Substitutions in a nanobody designed against a phage coil-containing protein

The target was a coil-containing protein, possibly just one domain of it, from an unclassified Caudoviricetes phage. The site lay mostly on its strands, near the N-terminus, with a few loop residues alongside.

Target sequence: MSTNYVLLDNAKGSVECLEHSNKFDLELGVGSVEPHYLSLDNLTLEELKEINQQLTNLISYFDPDYRECKVD

Starting nanobody: QVQLQESGGGLEQAGDSLRLSCAASGLTSSTYAMGWFRQAPGKEREFVAYILSGSGRPYYTNSVKGRFTISRDNAKNTVYLQMNSLKPEDTAVYYCARNDNLLHTNDPEFYNYWGQGTQVTVSS

Co-folded model of the target and the binder:
């Protein structure tokens, strides 16, 4: 049994994270008549942190004014 | 204000098909998940399926994969649950619900808006 989180949902597709027993499956979907899904399974929290760090680095490279907003 | 109304429930025999509808009012500009949940007598409400408003991506609980199909009609602001190959185990009150925060999308406690429910009864 997983707990599902939606990270992205728009006309291009979806990115979902499915948590199970402190492991994480990262699923990408492209919506169509025959939808296609790819999944990177059994990630650890540390691997999620690695992905997050690299996304932050990528965004900062293209947007020098980028900063994370904290929502309390 | 978001309002949800289910319809289409009824008495069916095992192996039959049935289509549930969920009409929604109160449009929003944000993305959300529309879900179907069911509750059998004496049991807790359980997740059946959801569909994402942006991509249209469906997700199903294992027991209904291949038998149930969730879909939507944006022109009518309506979500459907096509239930094929019905089993007595599918007997329940089916609820339409909406999750606006996209967290815990297969968990009924995280759905913000609920319909009143429609009864589906499947005899052997």

Residues are numbered sequentially along each chain, not by an antibody scheme. All structures and binding outcomes here were computed, and none was measured.

The nanobody's CDR3 ran along target residues S2 to V6, while CDR2 reached from N4 through D9 and E16 to Y37. Each mutant was made from, and compared with, the parent sequence, meaning the best design up to that point.

The first mutant, N106D in CDR3, underperformed badly in silico. The asparagine had hydrogen-bonded to the backbone of target S2 and N4 and to the N4 side chain. With aspartate, no reliable complex emerged. Aspartate has a similar shape but adds a charge and lacks the amide's hydrogen-bond donor, which this spot may have needed.

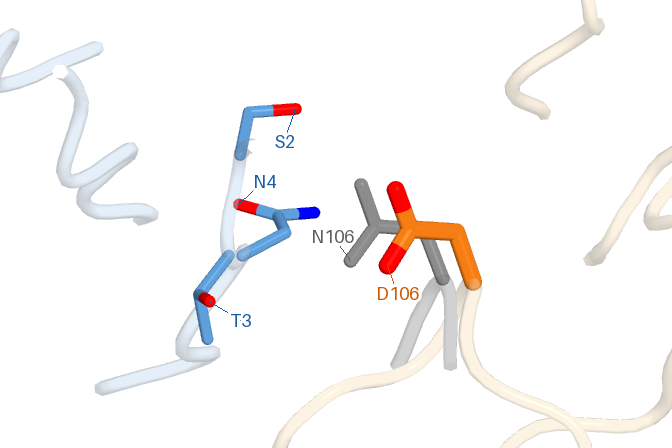
N106D beside target S2, T3 and N4, with the old side chain gray, the new one orange and target residues blue. Dashes in these pictures mark polar contacts in a single prediction; the description keeps to bonds found in a majority of the models.

R57G, in CDR2, was computed to be strongly unfavorable. The arginine had formed salt bridges with target E16 and E27 and rested against Y37. The glycine mutant could not be placed with confidence, perhaps because removing the side chain left this surface uncovered and loosened the loop.

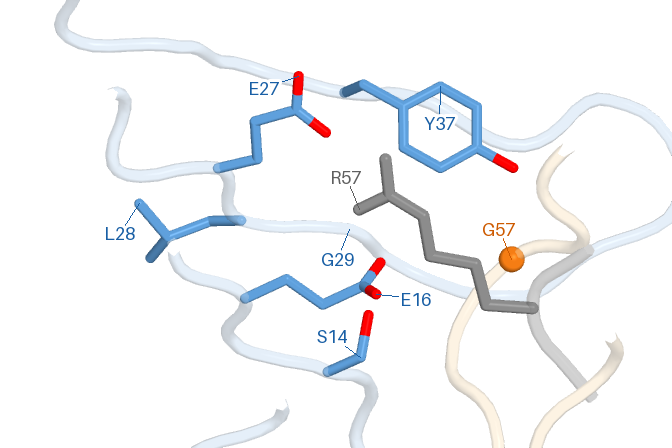
R57G laid onto the parent's pose, near target E16, E27 and Y37.

With N106H, the modelled interface deteriorated sharply. No dependable pose replaced the asparagine's network with target S2 and N4. Histidine can donate hydrogen bonds, but its larger ring may not have matched the amide's geometry.

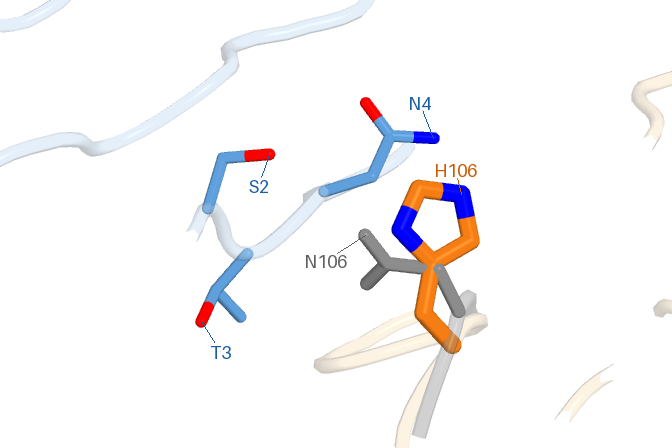
N106H beside target S2, T3 and N4.

R57M outperformed the parent sequence in silico. Methionine gave up both salt bridges, kept the contact with target Y37 and settled against S14, G29, V30 and P35, while binder L52 gained contact with E16. Beside the glycine result, this suggested that covering a largely nonpolar patch mattered more than pairing charges. R57M was carried forward.

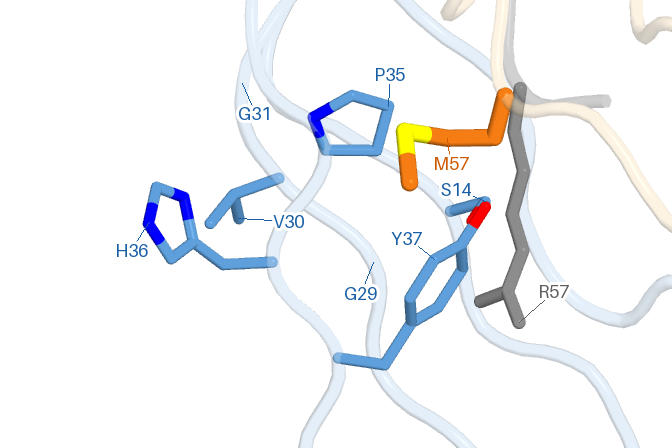
R57M among target S14, G29, V30, P35 and Y37.

The modelled interface improved with H104R, in CDR3. Like histidine, arginine lay against target T3 and Y5 and kept a backbone hydrogen bond with N4. However, the hydrogen bond to Y5 disappeared, as did one from binder T105 to N4 and the L52 contact with E16, so the contacts did not explain the gain. H104R joined the parent sequence.

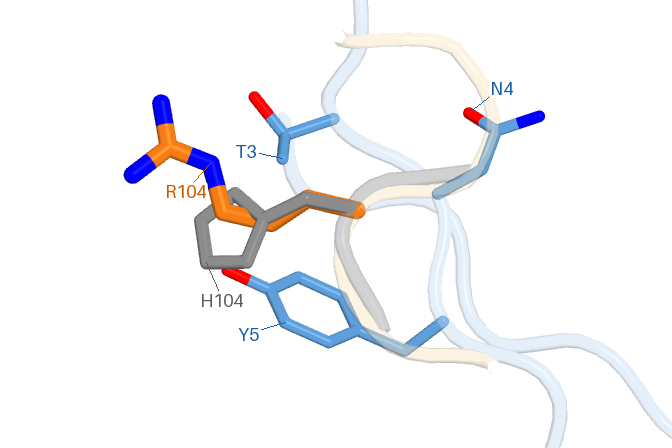
H104R with target T3, N4 and Y5.

G54R, in CDR2, made no appreciable difference in silico. The backbone hydrogen bond to target D9 remained, and arginine added contact with D9 and N10 without forming a salt bridge. Extra contact alone did not help, and glycine stayed.

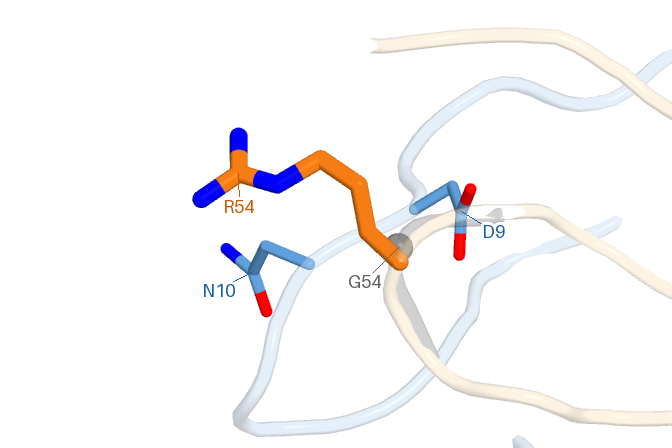
G54R next to target D9 and N10.

Together, the CDR3 substitutions L102Y and L103Y were computed to be favorable. Y102 kept leucine's packing and backbone pairing with target V6, and also reached D9 and hydrogen-bonded to it. Y103 lay against target Y5 as leucine had, and binder L52 regained E16. Tyrosine offers a packing surface tipped with a hydroxyl, which plausibly suited neighboring V6 and D9, although neither substitution was tested alone. Both were kept.

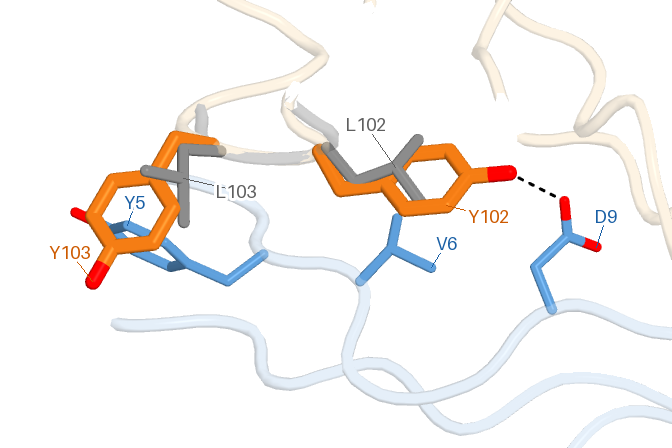
L102Y and L103Y with target Y5, V6 and D9.

The double mutant N99D and N112D performed about like the parent sequence in silico. Neither CDR3 position touched the target consistently, before or after. Binder T105 picked up contact with V6, to no evident benefit, and the pair was not adopted.

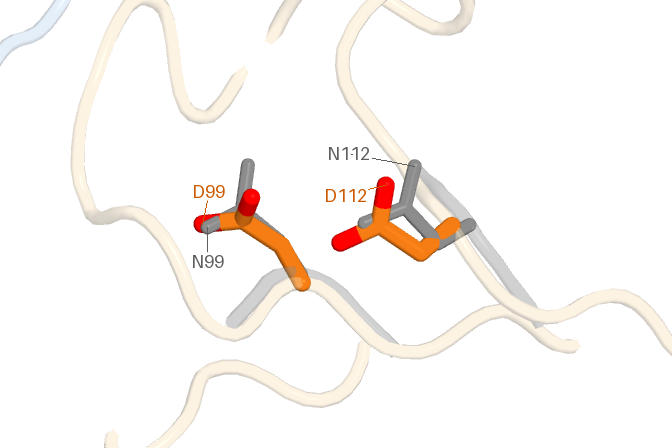
N99D and N112D, with no target residue close enough to be drawn.

N106S underperformed by a wide margin in silico. Serine still hydrogen-bonded to the target S2 backbone but exchanged asparagine's N4 contacts for T3. Binder Y59 lost S2 and L18, and new hydrogen bonds from R104 to Y5 and T105 to N4 did not compensate. All three replacements thus pointed to a need for asparagine's particular reach and amide group.

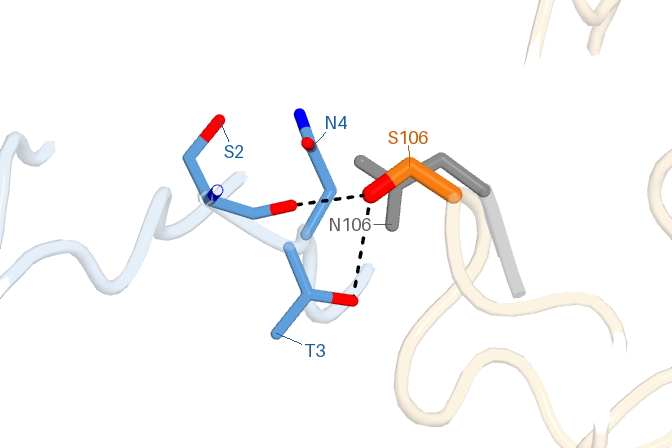
N106S beside target S2, T3 and N4.

The modelled interface deteriorated greatly with R104W. Tryptophan retained target T3 and the backbone bond with N4 but lost Y5. Binder L52 also let go of E16, and Y59 of S2 and L18, suggesting that the bulky ring disturbed how the whole nanobody sat. Arginine was retained.

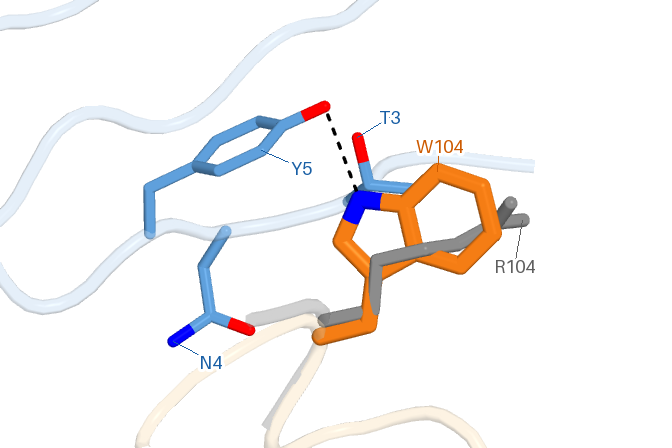
R104W with target T3, N4 and Y5.

T105V, in CDR3, was computed to be roughly neutral. Valine kept the backbone pairing with target N4, though binder Y50 no longer packed against E16. The two side chains are similar in shape, so threonine's hydroxyl appeared dispensable. The parent sequence was unchanged.

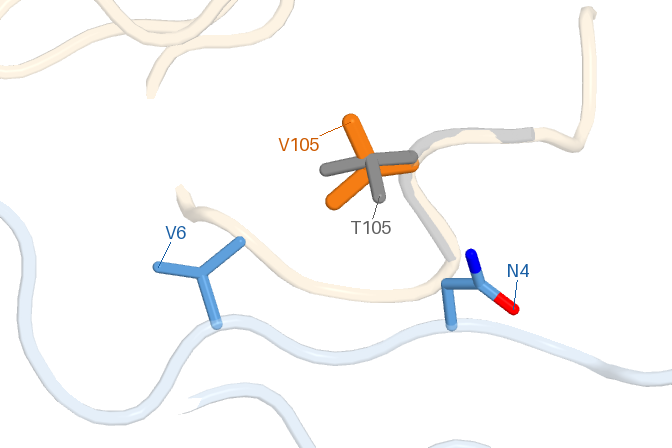
T105V near target N4 and V6.

Combining S55T and M57Y in CDR2 was computed to be unfavorable. Threonine kept serine's hydrogen bonds to target D9 and added contact with S14, but lost the backbone pairing with N10. Tyrosine hydrogen-bonded to the backbone of V30 and G31 while giving up methionine's contacts with S32 and Y37. Packing of binder Y50 and L52 on E16, and of P58 on P35, also vanished. Either larger side chain could have shifted the loop, and neither was kept.

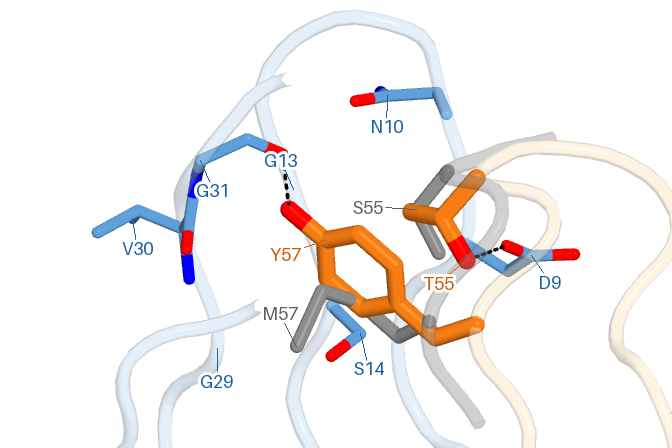
S55T and M57Y near target D9, N10, S14, V30 and G31.

N112D on its own left the modelled interface essentially unchanged. Neither asparagine nor aspartate made lasting contact with the target, consistent with the earlier double mutant, and asparagine stayed.

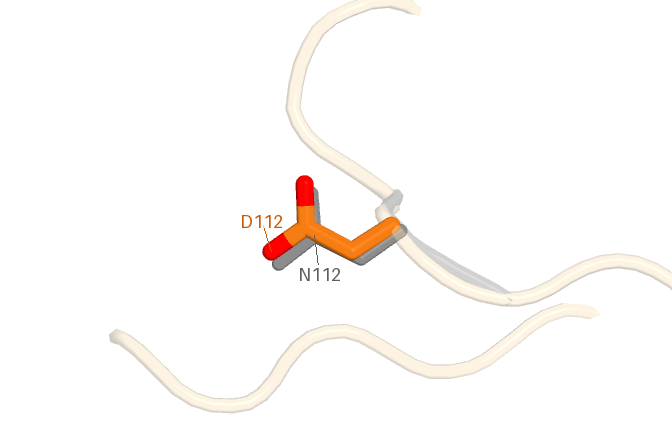
N112D, with no target residue near enough to be shown.

The CDR2 pair Y50W and L52K underperformed severely in silico. Y50 had hydrogen-bonded to target N4 and E16, and L52 had lain across V6, D9 and E16. The mutant yielded no trustworthy pose. Losing the hydroxyl, adding a larger ring or placing a charge against V6 could each have been responsible.

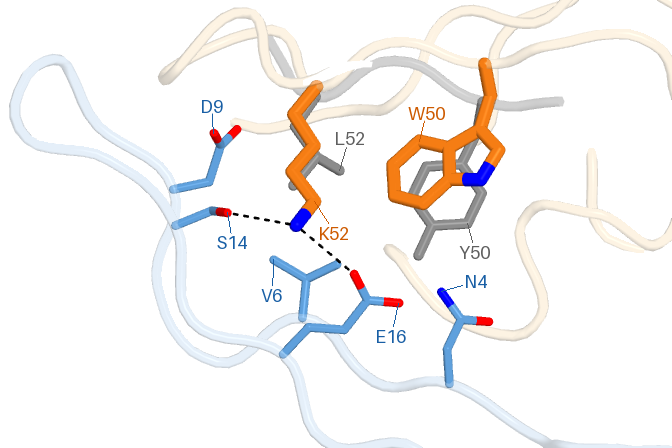
Y50W and L52K with target N4, V6, D9 and E16.

Y103L with R104L was computed to be highly unfavorable. The leucines preserved the contacts with target T3, N4 and Y5, and the only loss was the backbone hydrogen bond from binder S53 to D9, which hardly explained so large a drop. Leucine had occupied position 103 in earlier parents, so suspicion fell on R104L, but it was not isolated.

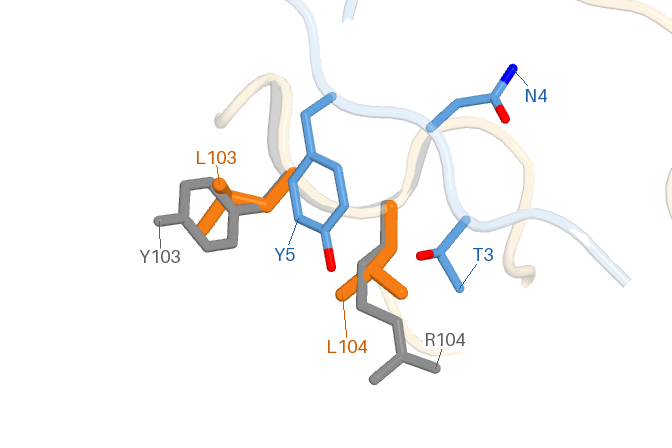
Y103L and R104L with target T3, N4 and Y5.

With S55N and Y59F, both in CDR2, the modelled interface deteriorated. Asparagine reached the target G31 backbone but lost serine's side-chain bond to D9 and its backbone pairing with N10. Phenylalanine still lay against N4 and L18 but had no hydroxyl to bond with S2. Binder M57 also lost S14, and P58 its backbone bond to Y37. Either substitution may have contributed, and both were dropped.

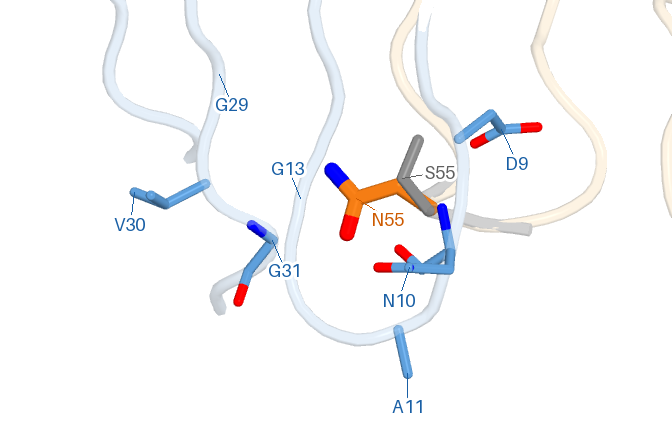
S55N near target D9, N10, G13 and G31.

S55I fell far short of the parent sequence in silico. Isoleucine lost all of serine's hydrogen bonds to target D9 and N10, lying instead against A11, G13 and G29 to G31. Binder M57 gained H36 but lost S14 and V30, Y50 stopped packing on E16, and a new bond from S53 to D9 did not make up the difference. Every replacement at position 55 had lost the N10 pairing, suggesting that serine's small size mattered along with its hydroxyl.

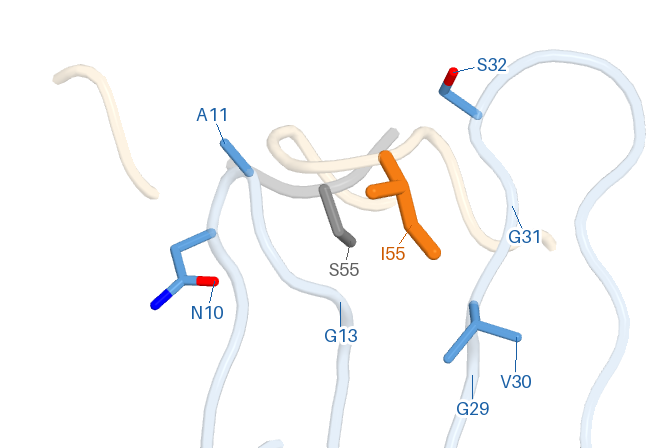
S55I among target N10, A11, G13, G29 and V30.

The best design carried R57M, L102Y, L103Y and H104R. It far outperformed the starting nanobody in silico, with a confidently predicted interface.

Final nanobody: QVQLQESGGGLEQAGDSLRLSCAASGLTSSTYAMGWFRQAPGKEREFVAYILSGSGMPYYTNSVKGRFTISRDNAKNTVYLQMNSLKPEDTAVYYCARNDNYYRTNDPEFYNYWGQGTQVTVSS

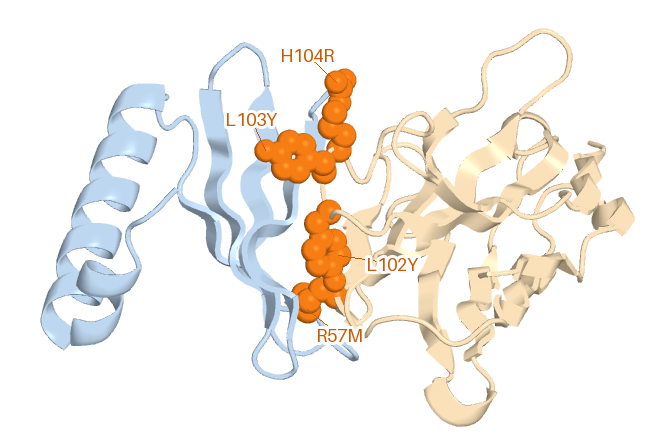
The final complex, with the target pale blue, the nanobody pale orange and side chains that differ from the start as orange spheres.

Overall, the predictions favored a CDR3 that paired its backbone with target N4 and V6, with asparagine at binder position 106 bonding to S2 and N4. They favored arginine at 104, over T3 and Y5, and the tyrosine pair at 102 and 103, spanning Y5, V6 and D9. In CDR2, they favored a small serine at 55 to hold target D9 and N10, and a flexible, nonpolar methionine at 57 to cover the patch around V30, P35 and Y37. Binder Y50, L52 and Y59 looked worth preserving, although they were changed only in double mutants.

Positions 54, 99, 105 and 112 tolerated the substitutions tried without predicted benefit. The models argued against replacing N106, enlarging S55, stripping the side chain from 57 or putting tryptophan at 104, and more tentatively against leucine there.